Interviewer: The target is a DUF600 domain-containing protein from Sphingobacterium, with this sequence: MKTIDEIYHAIADNIKTVIGEEWGSAELKIETIGTMVSFTGEYADLTMDKKQINVDEFDFQLTFDILELHRITTANESNKWNKATVHLTSAGKFSMEFSWDQRYYDEIDRLSKQ

The starting nanobody is: QVQLQESGGGLVQAGDSLRLSCTTSGSLSSFSRVGWFRQAPGEEREFGASINRRGRTYYADSVKGRFTISRDNAKNTVYLQMNSLKAEDTAVYYCAAKPPGGAFGIGAFQYWGQGTQVTVSS

Structure prediction before any mutation:
């Protein structure tokens, strides 16, 4: 089982590997629904042009690492999240913010009862 | 209407090899990933291997080094070569495909075959 720090490194490594050029900053948005994970991401190249991260090229293991992160970080119910945002710079500054989107949860719950 | 059809399952002995095939009714290139999952009786379906549209492969730790996934776009077919089979590999093997997009995990695979039984005896 991976630690939180090992999972953060896996996220950073996947972003760096998939961006195949020089870059300044990157943002990866993560959503979880049960056993499903959704990624979308952008990065800024050195001229500050925004480009999409090709998330289809991520190591498939990252999906399971995110689910493990979710399990670890939500073991105490006071820390629920279904969305996260990763910020990474090419210099190696990493941060991850977690959030709960109640509208998203409610819509999924409503569709599951139909 | 996408259809996936597995073939190649059977009864073999520990140490043997088998090759599974998954043929798609449409262009294989229309999927971002095709993968093999397996399910032993009484257990949850688990990821085995996947291959993306560009040929990059991914493996569960339990099969790394023994299983190889590959694709043939001209035949619309994905293969799973299983070497050094163990009793623990006994399961129904499912081919599954996911469309392009950022969703991952077992729920992101929208198309599933009916499965093929692999039984490994000692």
């Amino acid at each position: 089982m991976k630690t939180i720090d090992e999972i953060y490194h896996a996220i950073a490594d996947n972003i760096k590997t998939v961006i195949g050029e020089e870059w300044g900053s990157a943002e990866l948005k993560i959503e979880t629904i049960g056993t499903m994970v959704s990624f979308t991401g952008e990065y800024a190249d050195l001229t500050m042009d925004k480009k999409q991260i090709n998330v289809d090229e991520f190591d498939f293991q990252l999906t399971f690492d995110i689910l493990e992160l979710h399990r670890i970080t939500t073991a105490n119910e006071s820390n629920k999240w279904n969305k996260a945002t990763v910020h990474l710079t090419s210099a190696g500054k990493f941060s991850m913010e977690f959030s709960w989107d109640q509208r998203y949860y409610d819509e999924i719950d409503r569709l599951s009862k139909q | 209407q996408v259809q996936l059809q597995e073939s190649g399952g059977g009864l073999v002995q520990a140490g043997d090899s088998l090759r599974l095939s998954c043929t798609t009714s449409g262009s294989l290139s229309s999927f971002s990933r095709v993968g093999w999952f397996r399910q032993a009786p009484g257990e949850e379906r688990e990821f085995g291997a996947s291959i993306n549209r560009r040929g990059r492969t991914y493996y569960a730790d339990s099969v790394k080094g023994r299983f190889t996934i590959s694709r043939d776009n001209a035949k619309n077919t994905v293969y799973l070569q299983m070497n050094s089979l163990k009793a623990e590999d006994t399961a129904v093997y499912y081919c599954a495909a996911k469309p392009p997009g950022g969703a991952f995990g077992i729920g992101a695979f929208q198309y599933w075959g009916q499965g093929t039984q692999v039984t490994v005896s000692s």

How does it sit?

Designer: Every structure and outcome here is a computer prediction, not a measurement. Numbering runs sequentially along each chain, without an antibody scheme. The binder's CDR3 lies along a target strand, where G102 and F104 form backbone hydrogen bonds with the target's F39 and V37. The binder's R33, F47, Y58, F104 and F109 gather around the target's helical F60. Salt bridges link the binder's R54 and R56 to target E57, and its K98 to target D56.

Interviewer: What does F104->L do in CDR3?

Designer: The mutant ranks worse than the starting design, our baseline. Besides its backbone bond, F104 rests against the target's F39, V55, F60 and T63. With leucine there is no reliable predicted arrangement, so I can only infer that a smaller, branched side chain fills this largely hydrophobic site less well.

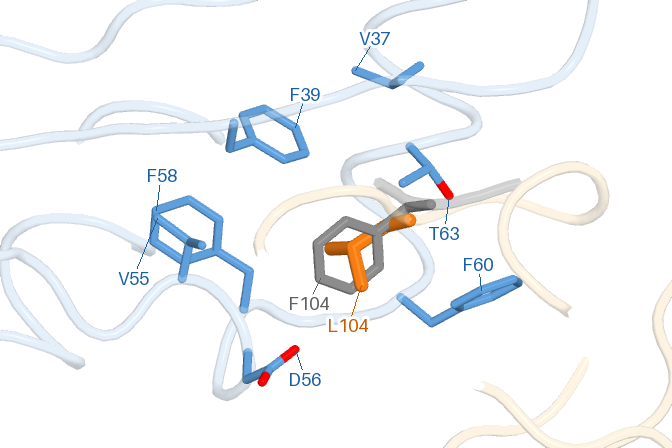
F104->L near target V37, F39, V55 and F60, with the old side chain gray, the new one orange and target residues blue. Dashes in these pictures mark polar contacts in a single prediction; the text goes by what most predictions agree on, which may be fewer bonds.

Interviewer: And Y58->I, in CDR2?

Designer: Predicted binding is weaker. The tyrosine lies across the target's F58, D59 and F60, while the mutant cannot be placed with confidence. Isoleucine is hydrophobic, but probably cannot stand in for a broad, flat ring.

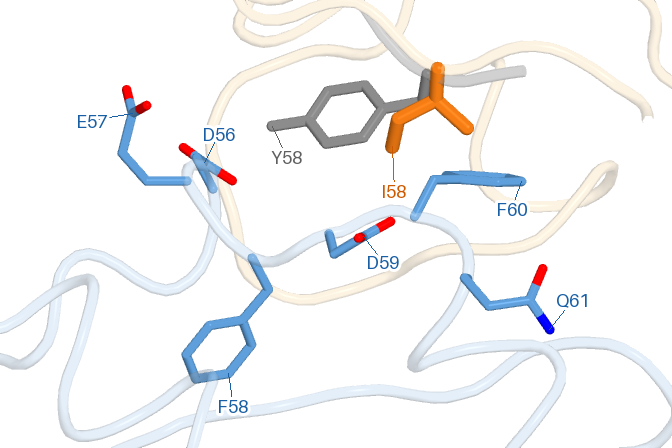
Y58->I beside target F58, D59 and F60.

Interviewer: How does G105->R in CDR3 fare?

Designer: It ranks worse. The glycine only grazes the target's T35, F60 and T63, and the mutant's placement is uncertain. A long, charged side chain may not fit, or the loop may need glycine's backbone freedom.

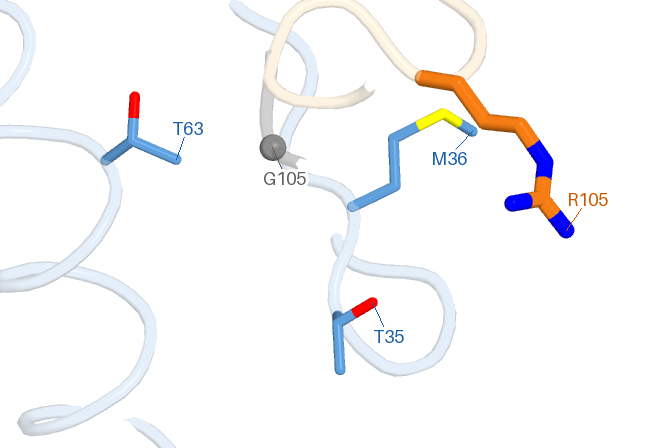
G105->R laid onto the earlier design's pose, near target T35, M36 and T63.

Interviewer: What about R56->S + G102->F, in CDR2 and CDR3?

Designer: Predicted binding is stronger, and this mutant becomes the baseline. Serine gives up the arginine's salt bridge and hydrogen bond to target E57 and finds no lasting partner. F102 keeps the backbone bond to target F39 and adds contact with T40. The binder's Y58 also trades target D59 for Q61 and F64, hydrogen bonding to Q61, while its F104 leaves target F60. Either replacement could be responsible for the gain.

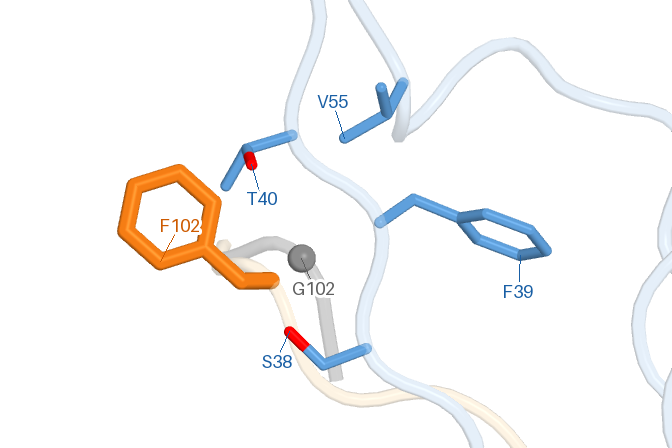
G102->F beside target S38, F39, T40 and V55.

Interviewer: What happens with P100->K + G105->Q in CDR3?

Designer: That pair ranks far worse. The proline only brushes target D56, and the glycine T35 and T63. No dependable complex emerges, even though lysine might seem to suit a nearby aspartate. Both original residues have unusual backbone preferences, so the loop's shape may suffer, but I cannot separate their effects.

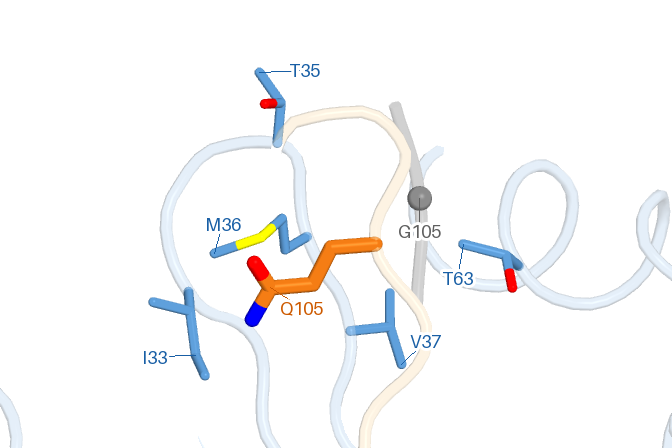
G105->Q laid onto the earlier design's pose, near target T35, V37 and T63.

Interviewer: And Y58->V?

Designer: Predicted binding is much weaker. In this baseline the tyrosine covers the target's F60, Q61 and F64 and hydrogen bonds to Q61. The mutant's position is unresolved, but valine has no hydroxyl and is presumably too short to span that helical surface.

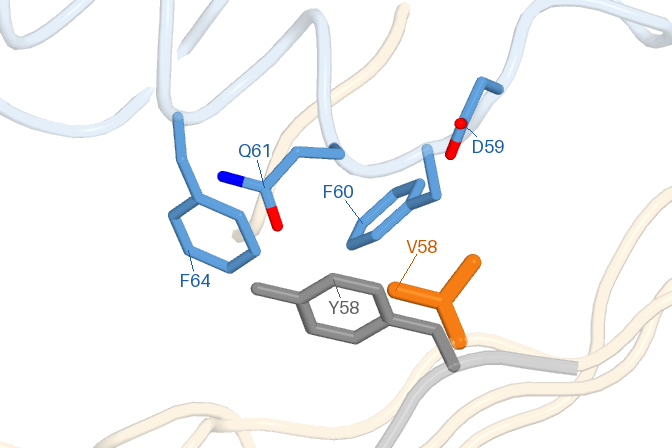
Y58->V near target F60, Q61 and F64.

Interviewer: What comes of S32->F + Y58->W, in CDR1 and CDR2?

Designer: The mutant ranks worse. F32 only skims target D56, as the serine does. Tryptophan keeps target F60 but lies along E57, F58 and D59, abandoning Q61 and F64. The binder's R33 leaves target F60 for a salt bridge with D56 and hydrogen bonds to the backbone. Meanwhile the binder's K98 loses its salt bridge and its I106 loses target F64. The new polar contacts apparently do not repay those losses, though neither replacement is isolated.

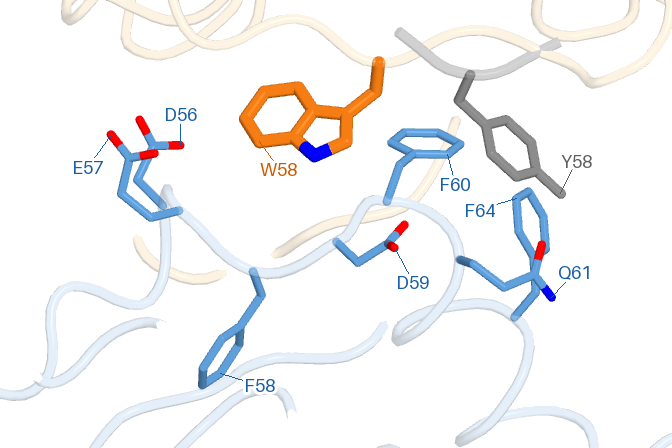
Y58->W among target E57, F58, D59, F60, Q61 and F64.

Interviewer: How about G101->Y in CDR3?

Designer: It falls far below the baseline in rank. The glycine makes only glancing contact with the target's V55 and D56, and the mutant has no trustworthy placement. A bulky ring may crowd the target or distort the loop.

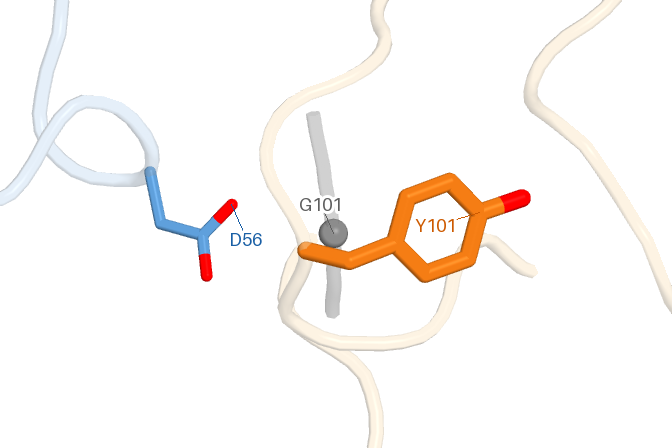
G101->Y beside target D56.

Interviewer: And Y58->S + G101->Y?

Designer: Predicted binding is again much weaker, with no clear docking geometry. Serine removes the ring that covers target F60, Q61 and F64. But G101->Y causes a large drop alone, so this says little about the serine.

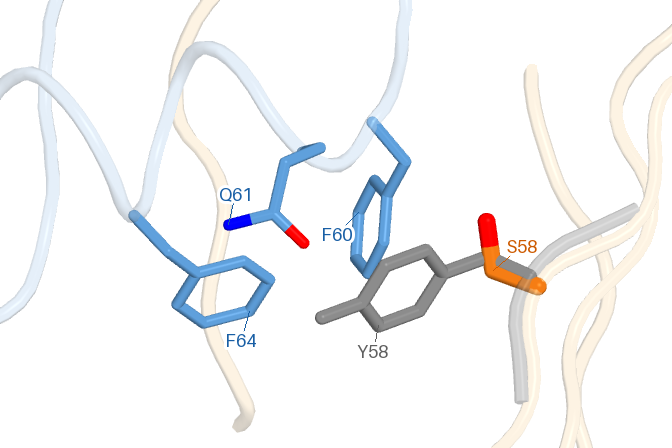
Y58->S laid onto the earlier design's pose, near target F60, Q61 and F64.

Interviewer: What does G105->A do?

Designer: It ranks far worse. Just a methyl group is added beside the target's T35 and T63, yet the complex can no longer be modelled with confidence. Every mutant that replaces this glycine loses ground, which suggests very tight space or a backbone turn that other residues adopt poorly.

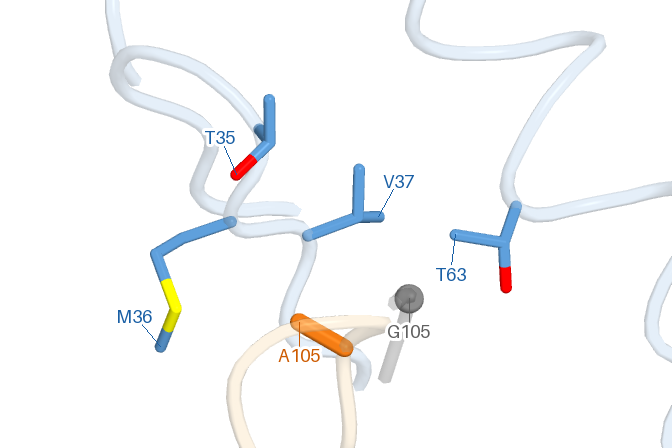
G105->A near target T35, M36, V37 and T63.

Interviewer: What of F104->W + A108->V, both in CDR3?

Designer: Predicted binding drops sharply. In the baseline, F104 bonds to the backbone of target V37 and nestles against F39, V55, D56 and T63, while A108 lightly touches target M36. The mutant's arrangement is uncertain. Tryptophan may overfill a site that leucine underfills, although the valine could also be at fault.

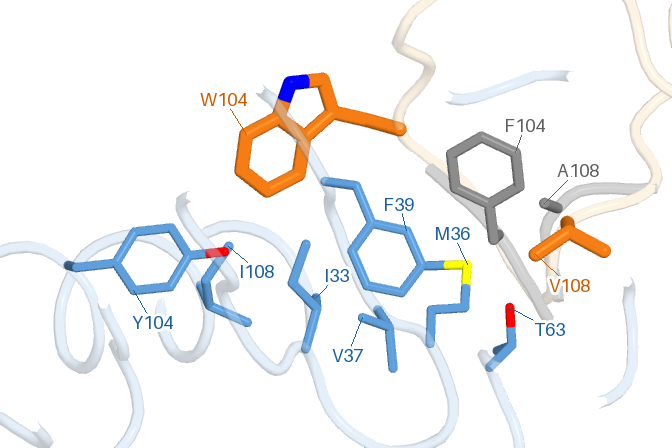
F104->W + A108->V laid onto the earlier design's pose, near target M36, V37, F39 and T63.

Interviewer: And Y58->E?

Designer: This one ranks far worse and yields no credible pose. Glutamate would swap the ring lying on target F60 and F64 for a negative charge near the acidic D59. That is plausibly a poor match, although uncharged replacements lose ground here too.

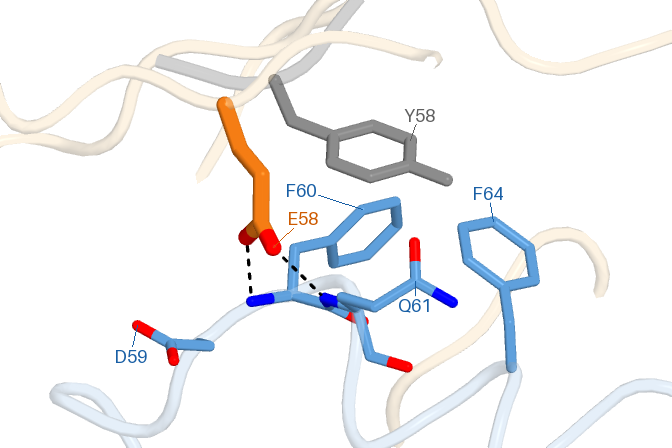
Y58->E near target D59, F60, Q61 and F64.

Interviewer: What about A103->I in CDR3?

Designer: Predicted binding is much stronger, making this the new baseline. Alanine hardly reaches the target's V37 and S38, whereas isoleucine settles against I33 and M36. It probably buries hydrophobic surface that alanine leaves uncovered. Its branched side chain also suits an extended backbone, which may help the neighbouring strand pairing.

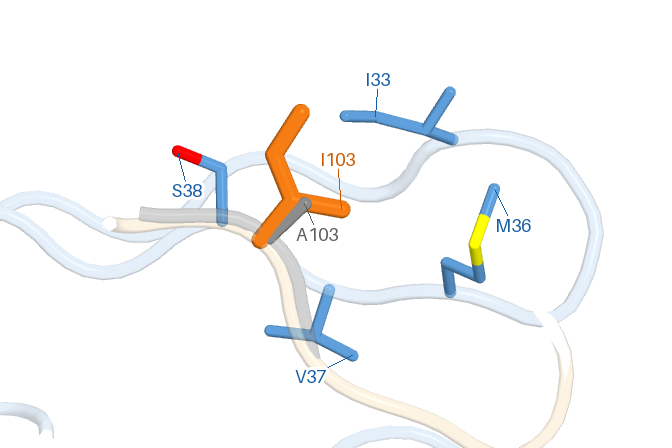
A103->I beside target I33, M36, V37 and S38.

Interviewer: How does S32->N + I106->F, in CDR1 and CDR3, compare?

Designer: It ranks about the same, so the baseline stays. S32 now touches and hydrogen bonds to target D56, and asparagine does likewise, bonding to its backbone. F106 keeps the isoleucine's contact with target F64 and adds F60. That extra contact brings no evident net gain.

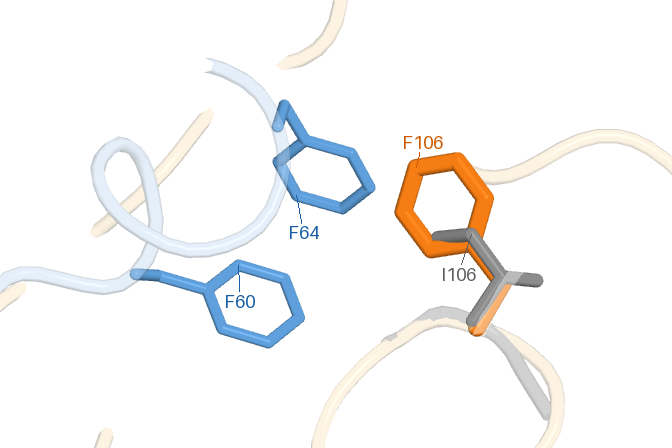
I106->F beside target F60 and F64.

Interviewer: What if F102->G restores the original residue?

Designer: Predicted binding is essentially unchanged, and the baseline keeps F102. Phenylalanine bonds to the backbone of target F39 and leans on T40 and V55, while glycine only skirts V37, S38 and F39. So the ring seems dispensable, at least with I103 present. That hints that R56->S matters in the earlier pair, but the background differs, so it is not proof.

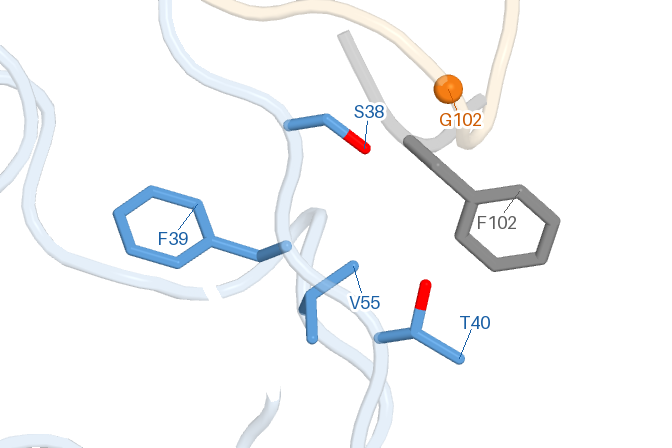
F102->G near target S38, F39, T40 and V55.

Interviewer: And S32->D + R33->Q, in CDR1?

Designer: The mutant ranks far worse. Aspartate replaces the serine's hydrogen bond to target D56 with a like charge close by. Glutamine loses the arginine's contact with target F60 and gains nothing stable. The binder's Y58 also slips from target Q61 and F64 toward D59, though its F47 picks up F64. Charge repulsion and poorer cover of F60 could both contribute.

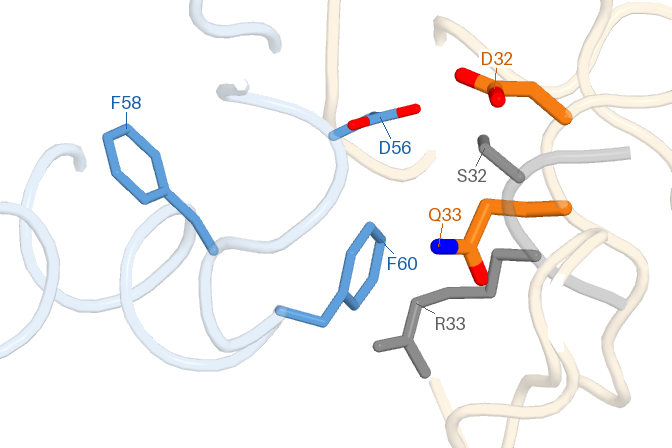
S32->D + R33->Q near target D56, F58 and F60.

Interviewer: What does R33->H do?

Designer: It ranks better and is carried forward. Histidine lies against target F60, as arginine does, so the contact changes are elsewhere. The binder's N52 gains hydrogen bonds to the backbone of target E57 and F58. Its R54 exchanges a salt bridge with E57 for a bond to that residue's backbone, and its Y58 loses the hydrogen bond to target Q61. The compact ring may let CDR2 settle more favorably against the target.

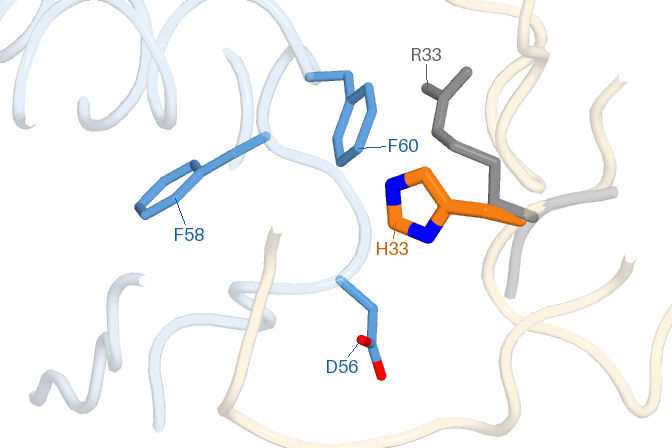
R33->H near target D56, F58 and F60.

Interviewer: Which design comes out best overall?

Designer: The one carrying R33->H + R56->S + G102->F + A103->I. It ranks far better than the start and has a confidently predicted interface, in which the binder's R54 and S56 both engage target D59. Its sequence is: QVQLQESGGGLVQAGDSLRLSCTTSGSLSSFSHVGWFRQAPGEEREFGASINRRGSTYYADSVKGRFTISRDNAKNTVYLQMNSLKAEDTAVYYCAAKPPGFIFGIGAFQYWGQGTQVTVSS

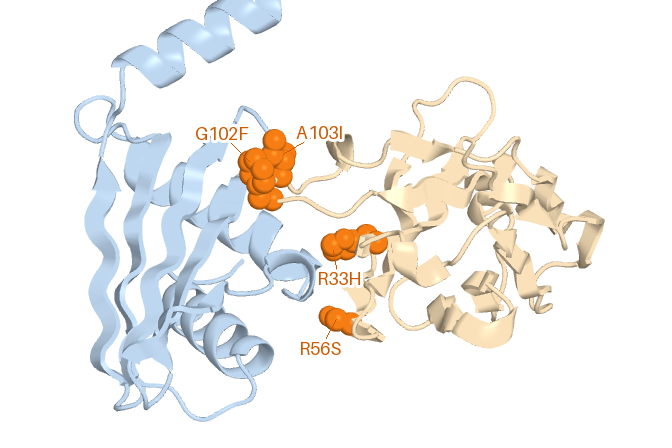
The final complex, with the target pale blue, the binder pale orange and side chains that differ from the start as orange spheres.

Interviewer: So what does this target want from a binder?

Designer: The predictions favor a CDR3 that pairs its backbone with the target's V37 and F39. Binder position 103 benefits from a branched hydrophobic side chain reaching target I33 and M36, and 104 does best with phenylalanine. Glycines at 101 and 105 are best kept, while 102 accepts glycine or phenylalanine.

On the helical side, the predictions favor covering the target's F60 and F64, with tyrosine at binder position 58 and histidine at 33, supported by F47, I106 and F109. The target's acidic D56, E57 and D59 take polar partners, including the binder's K98, N52 and R54, though an arginine at binder position 56 is not needed. Avoid shrinking the aromatics at 58 and 104 or adding bulk at 101 and 105, and be wary of tryptophan at either aromatic site and of negative charge beside the target's acidic stretch.